# Changing a nanobody against a diguanylate cyclase domain protein

The target, a diguanylate cyclase domain-containing protein from Carnobacterium maltaromaticum: IIRGVRRCPSLVINSGNSGYKEDAQVFMSTSRRFNLPVTMVVIQVKHWNELQRMLSEDQISAVIGRVTSTMKQAIRDNDILYVLERENLTWGLLLFTDQAGARVVTERIKEFFEESISDFSAKNQVQIEIKSGAAEYVQETIKSPYDFVEAAIKELEYDV

The starting nanobody: EVQLVESGGGLVQAGGSLRLSCAASGSTFSYYYKRWYRQAPGKQRELVASINGDGFTFYVDSVKGRFTISRDNAENTLYLQMNSLKPEDTAVYYCWDWNSDAYGADYWGQGTQVTVSS

In silico complex, binder last:
């Protein structure tokens, strides 16, 4: 269970009428029907378990809120943001773009997050960074929304 | 399309103040990062300040405590209040906005000249 995620008001933004699985199926079928690129991006916070030990619940909620808000402000109206139920806290993005476009989005998310979190990091004397992984939809190898997310997770950057 | 128009630049003595404005049209103002950049002669364009849709602000160290970024969502206007100006603040100041409909496409204003004399 991800306590900070459930308590963040900004996390209610994209899941009104459909879960990620329904929307991912639509993106995947749209990609097949119209030959349009679709990419799944996953975002995680580096060293998350260490941060949870160092920071209070309110501080953790603030970090989660700032990651979520940064991502929401960096995507198009037709792109979709989710919080995924995984072993580690994971944000997912469904994008109508190829891998190059996804790289533009992830680089901007990282830049915007660094700006958004800078005062928090300075005040609390902690470095907070995000990492990403991306997988473009490939019909031959990605058969389900779960496979799509797992392909993106396989591409996640390492904590260093 | 988004159009950005800066105003408020000019010549001012060191220690003085200026307020820059950027009128924006065409995009949803409240949900996107807005930024001021500047470019001094012979230098690369650099970020000065940013404000996001939630009102969180960021400033580069050289202007922190002297400059204040703010926004007026009702008027689609971005501001930069510049106090305690120094000759090294001399630059063309640019307003910047993100194109939510196309990745990698940014909007830039034409710029407004700020000159700080010693």
């Amino acid at each position: 269970i991800i306590r900070g995620v459930r308590r963040c008001p900004s996390l209610v933004i994209n899941s009104g009428n459909s879960g990620y699985k329904e929307d991912a199926q639509v993106f995947m079928s749209t990609s097949r029907r119209f030959n349009l690129p679709v990419t799944m991006v996953v975002i995680q916070v580096k060293h998350w378990n260490e941060l949870q030990r160092m920071l209070s619940e309110d501080q953790i909620s603030a970090v989660i809120g700032r990651v979520t808000s940064t991502m929401k402000q960096a995507i198009r109206d037709n792109d979709i943001l989710y919080v995924l139920e995984r072993e580690n806290l994971t944000w997912g993005l469904l994008l109508f773009t190829d891998q190059a476009g996804a790289r533009v989005v992830t680089e901007r998310i990282k830049e915007f997050f660094e700006e958004s979190i800078s005062d928090f990091s300075a005040k609390n004397q902690v470095q907070i960074e995000i990492k990403s992984g991306a997988a473009e939809y490939v019909q031959e190898t990605i058969k389900s929304p779960y496979d799509f997310v797992e392909a993106a997770i396989k591409e996640l950057e390492y904590d260093v | 399309e988004v159009q950005l128009v800066e105003s408020g630049g000019g010549l001012v003595q060191a220690g003085g103040s200026l307020r820059l404005s950027c009128a924006a049209s065409g995009s949803t103002f409240s949900y996107y990062y807005k930024r001021w950049y500047r470019q001094a002669p012979g230098k690369q364009r650099e970020l000065v300040a940013s404000i996001n849709g939630d009102g969180f602000t960021f400033y580069v160290d050289s202007v922190k405590g002297r400059f204040t970024i703010s926004r007026d969502n009702a008027e689609n206007t971005l501001y930069l209040q510049m106090n305690s100006l120094k000759p090294e603040d001399t630059a063309v100041y640019y307003c910047w906005d993100w194109n939510s409909d196309a990745y990698g496409a940014d909007y830039w204003g034409q710029g407004t000249q700020v000159t700080v004399s010693s």

The site is mostly helical, including target residues R66, Q73, R108, E111, F112 and E115, with loop residues R76, D79 and T97 alongside. Numbering runs sequentially along each chain, without an antibody scheme. All structures and outcomes here are computed, and none is measured experimentally.

Every change is to the nanobody, and each mutant is compared with the parent sequence, the best design so far.

## F58Q, A102S and Y103N

Q: What would you expect F58Q, A102S and Y103N to do to binding?

A: They are predicted to weaken it greatly. In the parent, F58 (CDR2) rests against target E115 and S118. In CDR3, A102 grazes target R76, while Y103 lies against R76, T97, G101 and V105 and hydrogen-bonds to D79. The mutant has no reliable placement. Losing both rings may explain this, but no change is isolated.

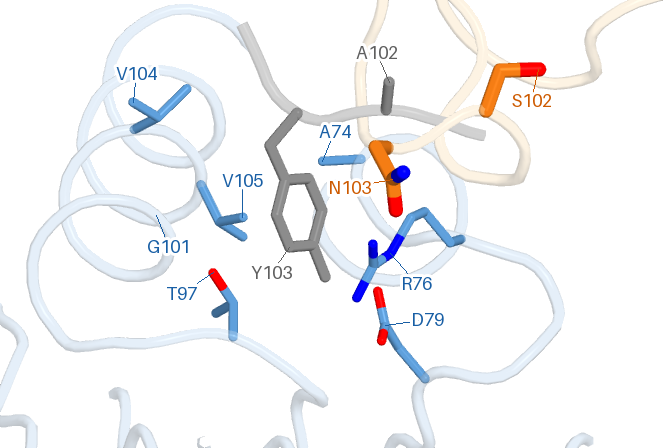
Y103N and A102S overlaid on the parent's pose near target R76, D79 and T97, with old side chains gray, new ones orange and target residues blue. The close-ups each come from a single predicted structure, whose polar contacts are dashed; the discussion ignores those that don't recur across predictions.

## R35H, S50D and G53E

Q: Could R35H, S50D and G53E boost affinity?

A: No, predicted affinity falls sharply. R35 (CDR1) forms salt bridges with target E111 and E115. In CDR2, S50 hydrogen-bonds to target E115, and G53's backbone to Q73. The mutant docks unconvincingly, plausibly because it removes positive charge and adds negative charge beside the glutamates.

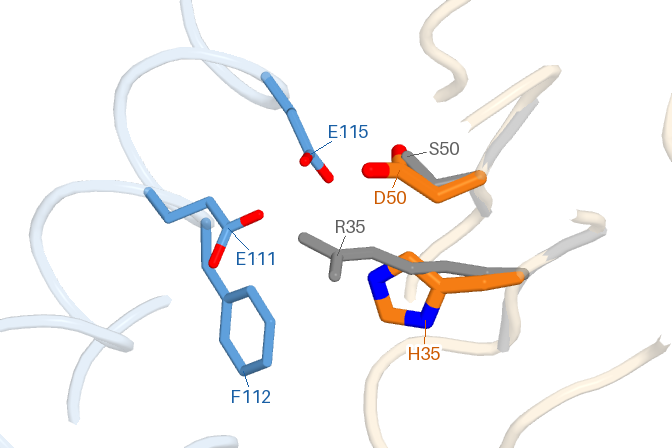
R35H and S50D overlaid on the parent's pose near target E111, F112 and E115.

## Y33F, R35L and G104W

Q: What is the expected effect of Y33F, R35L and G104W?

A: Much diminished binding is expected. Y33 (CDR1) contacts target Q73 and F112, hydrogen-bonding to the latter's backbone. G104 (CDR3) skims target V104 and R108. The mutant's position is uncertain. Leucine cannot reproduce R35's salt bridges and tryptophan may crowd the interface, but the effects are inseparable.

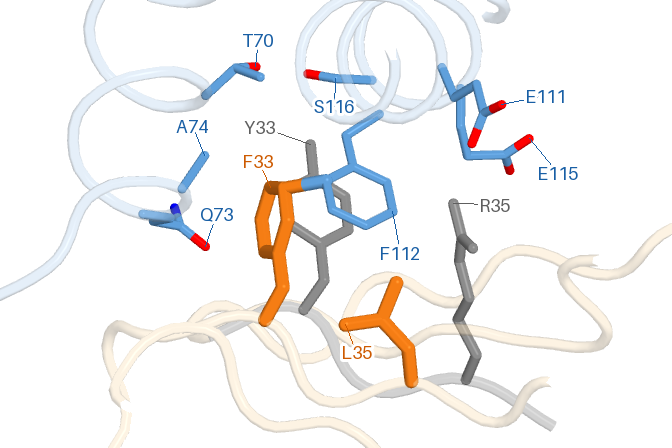
Y33F and R35L near target Q73, E111, F112 and E115.

## D54N

Q: How would you expect D54N to alter binding strength?

A: It is predicted to weaken binding considerably. D54 (CDR2) hydrogen-bonds to target S69 and Q73, whereas the mutant finds no dependable pose. Asparagine is similar in size, suggesting that the charged carboxylate is the better hydrogen-bond acceptor here.

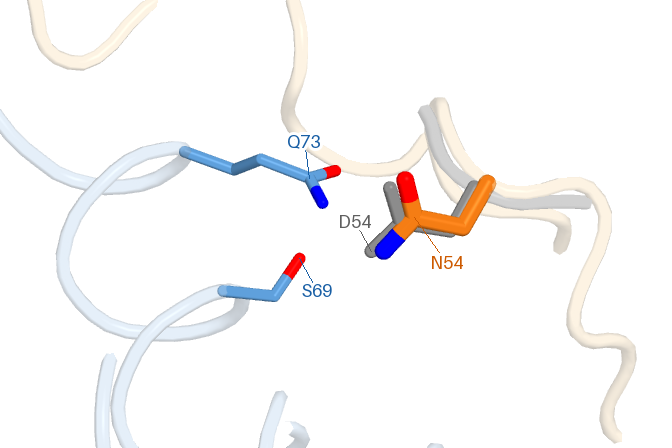
D54N overlaid on the parent's pose beside target S69 and Q73.

## T57Y

Q: Could T57Y raise affinity?

A: No, the prediction is far poorer. T57 (CDR2) only brushes target E115, yet the mutant cannot be placed confidently. The contacts do not explain why.

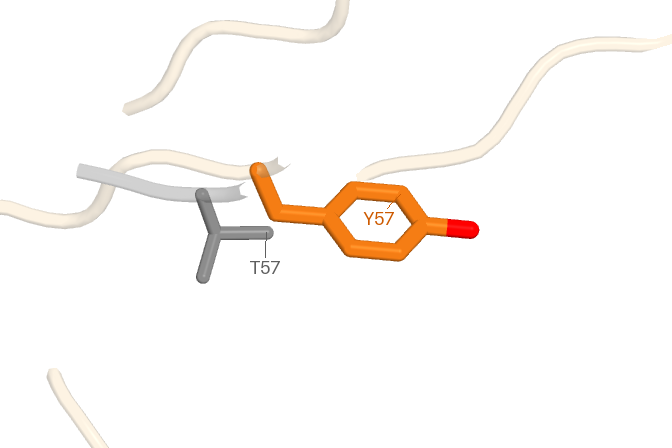
T57Y, with no target residue close enough to draw.

## Y32L

Q: In short, what should Y32L do?

A: It is expected to enhance binding. Y32 (CDR1) scarcely reaches target Q73, while leucine settles against it, perhaps because a compact, branched side chain fits better. This mutant becomes the parent sequence.

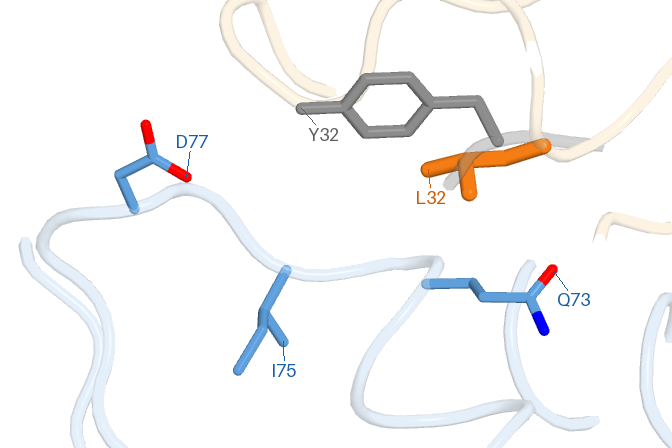
Y32L near target Q73, I75 and D77.

## Y103F

Q: What might Y103F do to binding?

A: Computed binding weakens severely. In this parent, Y103 (CDR3) hydrogen-bonds to target R76 and D79 and leans on R76, T97 and V105. Phenylalanine keeps the ring but yields no trustworthy pose, so the hydroxyl appears to be an anchor.

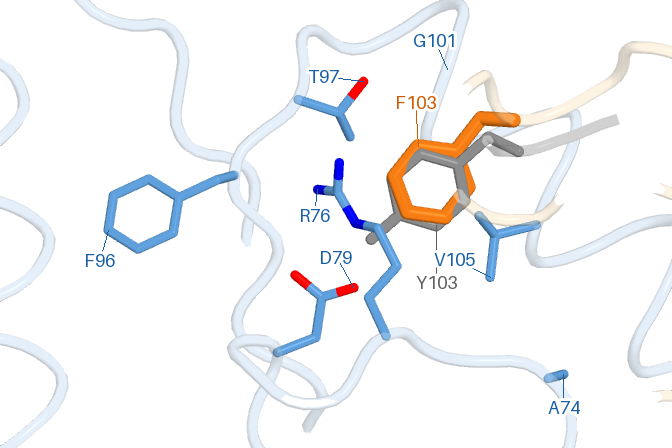
Y103F near target R76, D79, T97 and V105.

## L32F, F58K and S100V

Q: Could L32F, F58K and S100V tighten binding?

A: No, modelled binding is much worse. The changes replace the leucine against target Q73, the ring against E115 and S118, and a CDR3 serine at the fringe of A74, I75 and R76. No clear pose emerges. Disrupted packing is plausible, though no single change can be blamed.

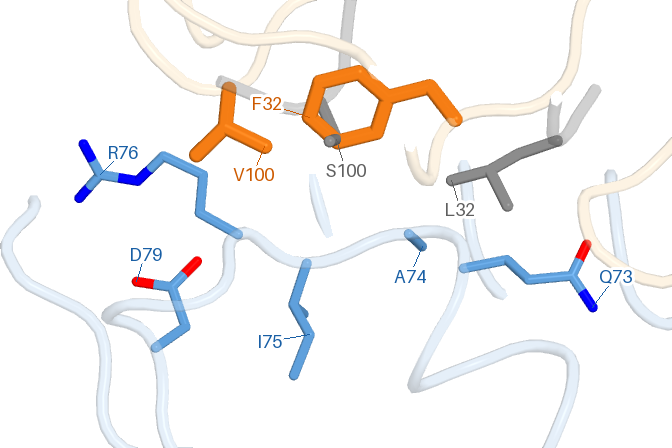
S100V and L32F near target Q73, A74, I75 and R76.

## G53T

Q: What effect is expected from G53T?

A: It is expected to diminish binding. Threonine in CDR2 keeps glycine's backbone hydrogen bond to target Q73, adding further bonding and packing there. However, binder W98 (CDR3) loses contact with target A74. The added bulk may disturb the wider fit, so extra local contacts need not help.

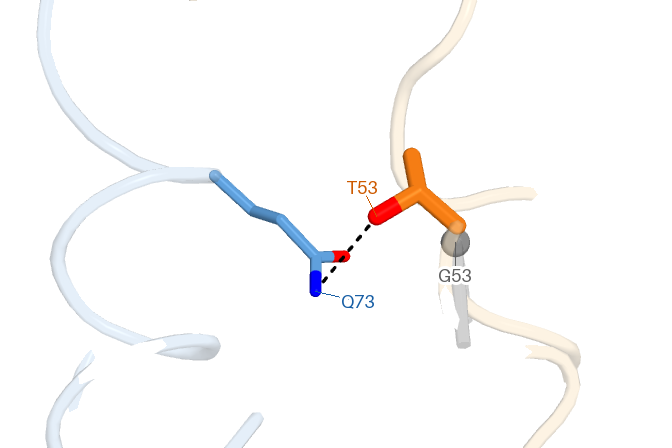
G53T beside target Q73.

## Y33K, D54N and D101T

Q: What would you anticipate from Y33K, D54N and D101T?

A: Predicted binding is far weaker. Y33K removes the ring against target Q73 and F112, D54N neutralizes the partner of S69 and Q73, and D101T alters a CDR3 residue marginally near R76. The pose is unresolved. D54N fares badly alone and may suffice to explain this.

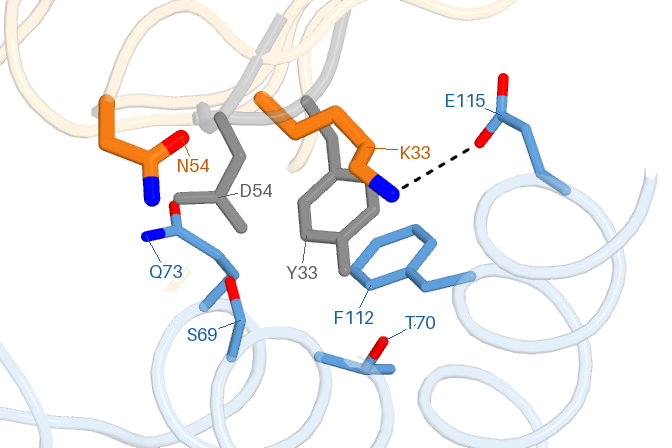
Y33K and D54N near target S69, Q73 and F112.

## Y33F

Q: Could Y33F alone boost affinity?

A: Yes, predicted binding improves. In this parent, Y33 touches target Q73 and F112 but no longer makes its starting hydrogen bond. Phenylalanine keeps that packing and adds target A74, suggesting that a nonpolar ring suits the spot. The earlier setback with Y33F therefore probably reflects its companion changes. This mutant becomes the parent sequence.

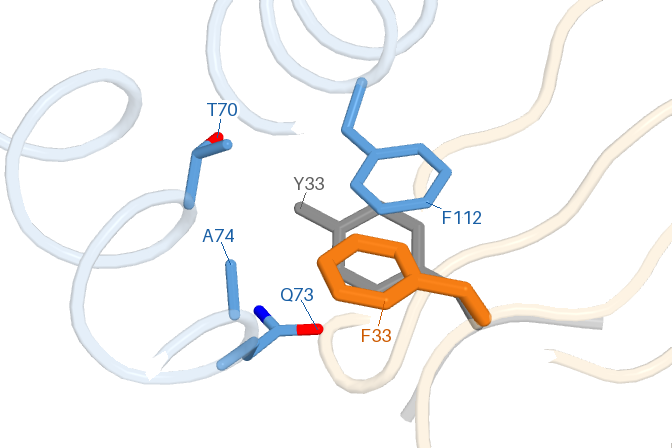
Y33F near target Q73, A74 and F112.

## F29E, Y31L and F56Y

Q: Briefly, what should F29E, Y31L and F56Y do?

A: They are expected to enhance binding. CDR1 positions 29 and 31 make no lasting target contact before or after. Y56 (CDR2) lies against target R66 and S116, as F56 does, and binder W96 (CDR3) gains contact with target R108. The contacts do not reveal which change helps. All three carry forward into the parent sequence.

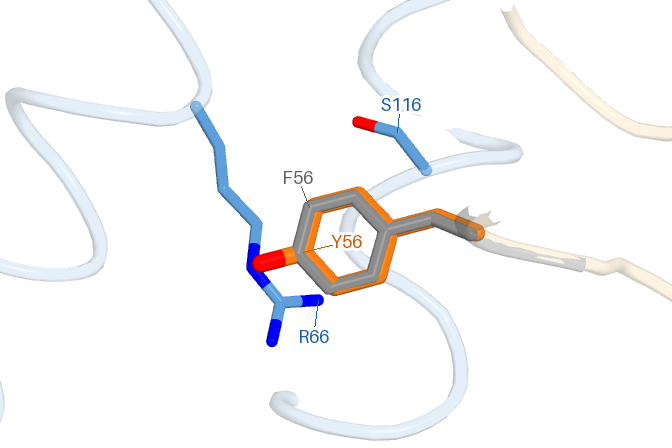
F56Y beside target R66 and S116.

## T57L, W98Y and S100G

Q: How might T57L, W98Y and S100G affect binding?

A: They are predicted to weaken it greatly. T57 lightly touches target E115, W98 spans A74, R108 and F112, and S100 now meets A74. The mutant lacks a credible pose. Smaller CDR3 side chains may leave gaps, although position 57 has already proved sensitive in the predictions.

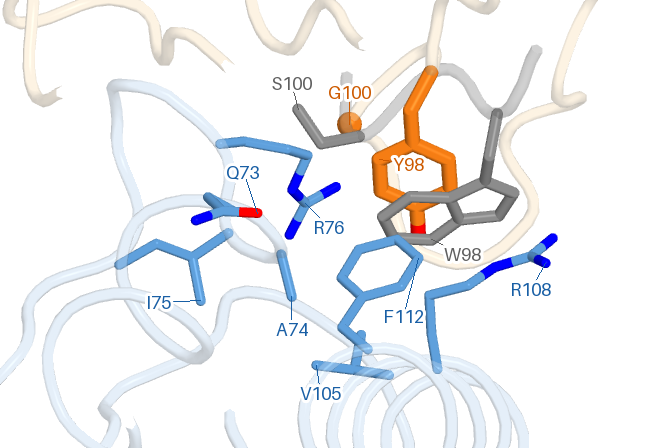
W98Y and S100G near target A74, R108 and F112.

## R35Q, S50T and F58W

Q: Could R35Q, S50T and F58W improve affinity?

A: No, a large drop is predicted. All three parent residues engage target E115, and the mutant has no well-defined placement. Glutamine would relieve R35's like-charge proximity to target R108 but forfeit its salt bridges with E111 and E115. That may be costly, as may the added bulk at 50 and 58.

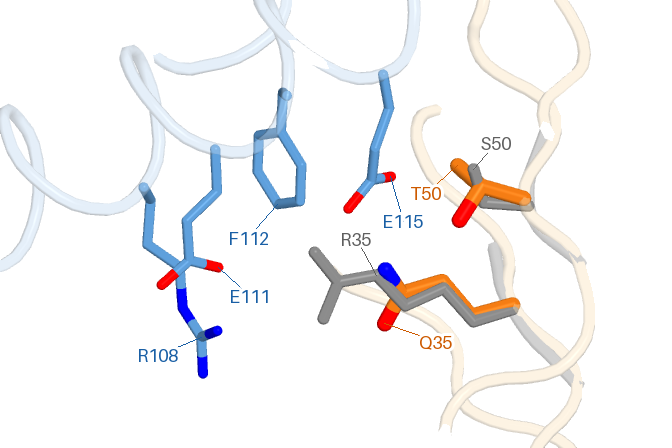
R35Q and S50T overlaid on the parent's pose near target R108, E111 and E115.

## F33G

Q: What is the expected effect of F33G?

A: Greatly diminished binding is expected. F33 nestles against target Q73, A74 and F112, whereas glycine hardly reaches Q73. The nanobody shifts: its L32 leaves target Q73, and its R35 moves away from R108 and loses the E111 salt bridge. New contacts, binder R35 with target F112 and binder Y37 with target E115, do not compensate. The ring seems to hold the pose.

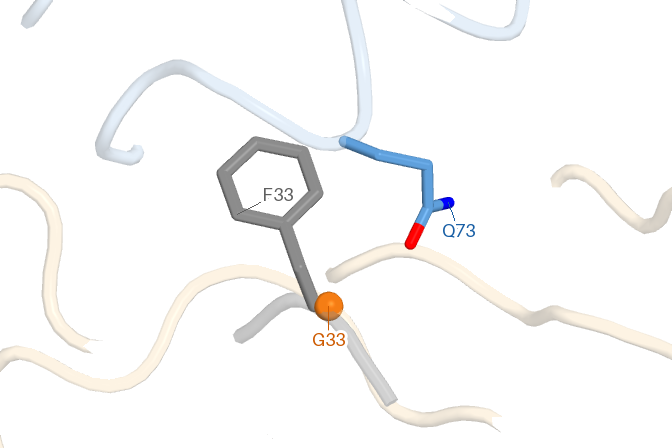
F33G beside target Q73, with the parent overlaid on the mutant's pose.

## What this target wants

The best design carries F29E, Y31L, Y32L, Y33F and F56Y, and is predicted to bind far better than the start, with a confidently modelled interface.

Its sequence: EVQLVESGGGLVQAGGSLRLSCAASGSTESLLFKRWYRQAPGKQRELVASINGDGYTFYVDSVKGRFTISRDNAENTLYLQMNSLKPEDTAVYYCWDWNSDAYGADYWGQGTQVTVSS

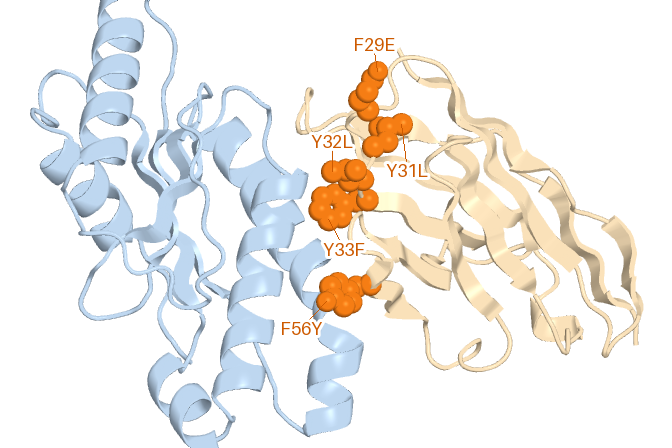
The final complex, with target pale blue, nanobody pale orange and side chains differing from the start as orange spheres.

The predictions favor nonpolar packing around target Q73, A74 and F112, using leucine at binder position 32 and phenylalanine at 33. They also favor small G53, acidic D54 facing target S69 and Q73, and Y103 with its hydroxyl toward target D79.

Other positions are supported only by contacts and combined changes. Binder R35 and S50 supply positive charge and a hydroxyl to the target's E111/E115 patch. Binder Y56, F58, W96 and W98 provide aromatic packing, and D106 pairs with target R108.

The predictions disfavor removing the ring at 33, the charge at 54 or the hydroxyl at 103, and introducing threonine at 53 or tyrosine at 57. Every mutant replacing R35 or F58 also fares poorly, though neither is changed alone.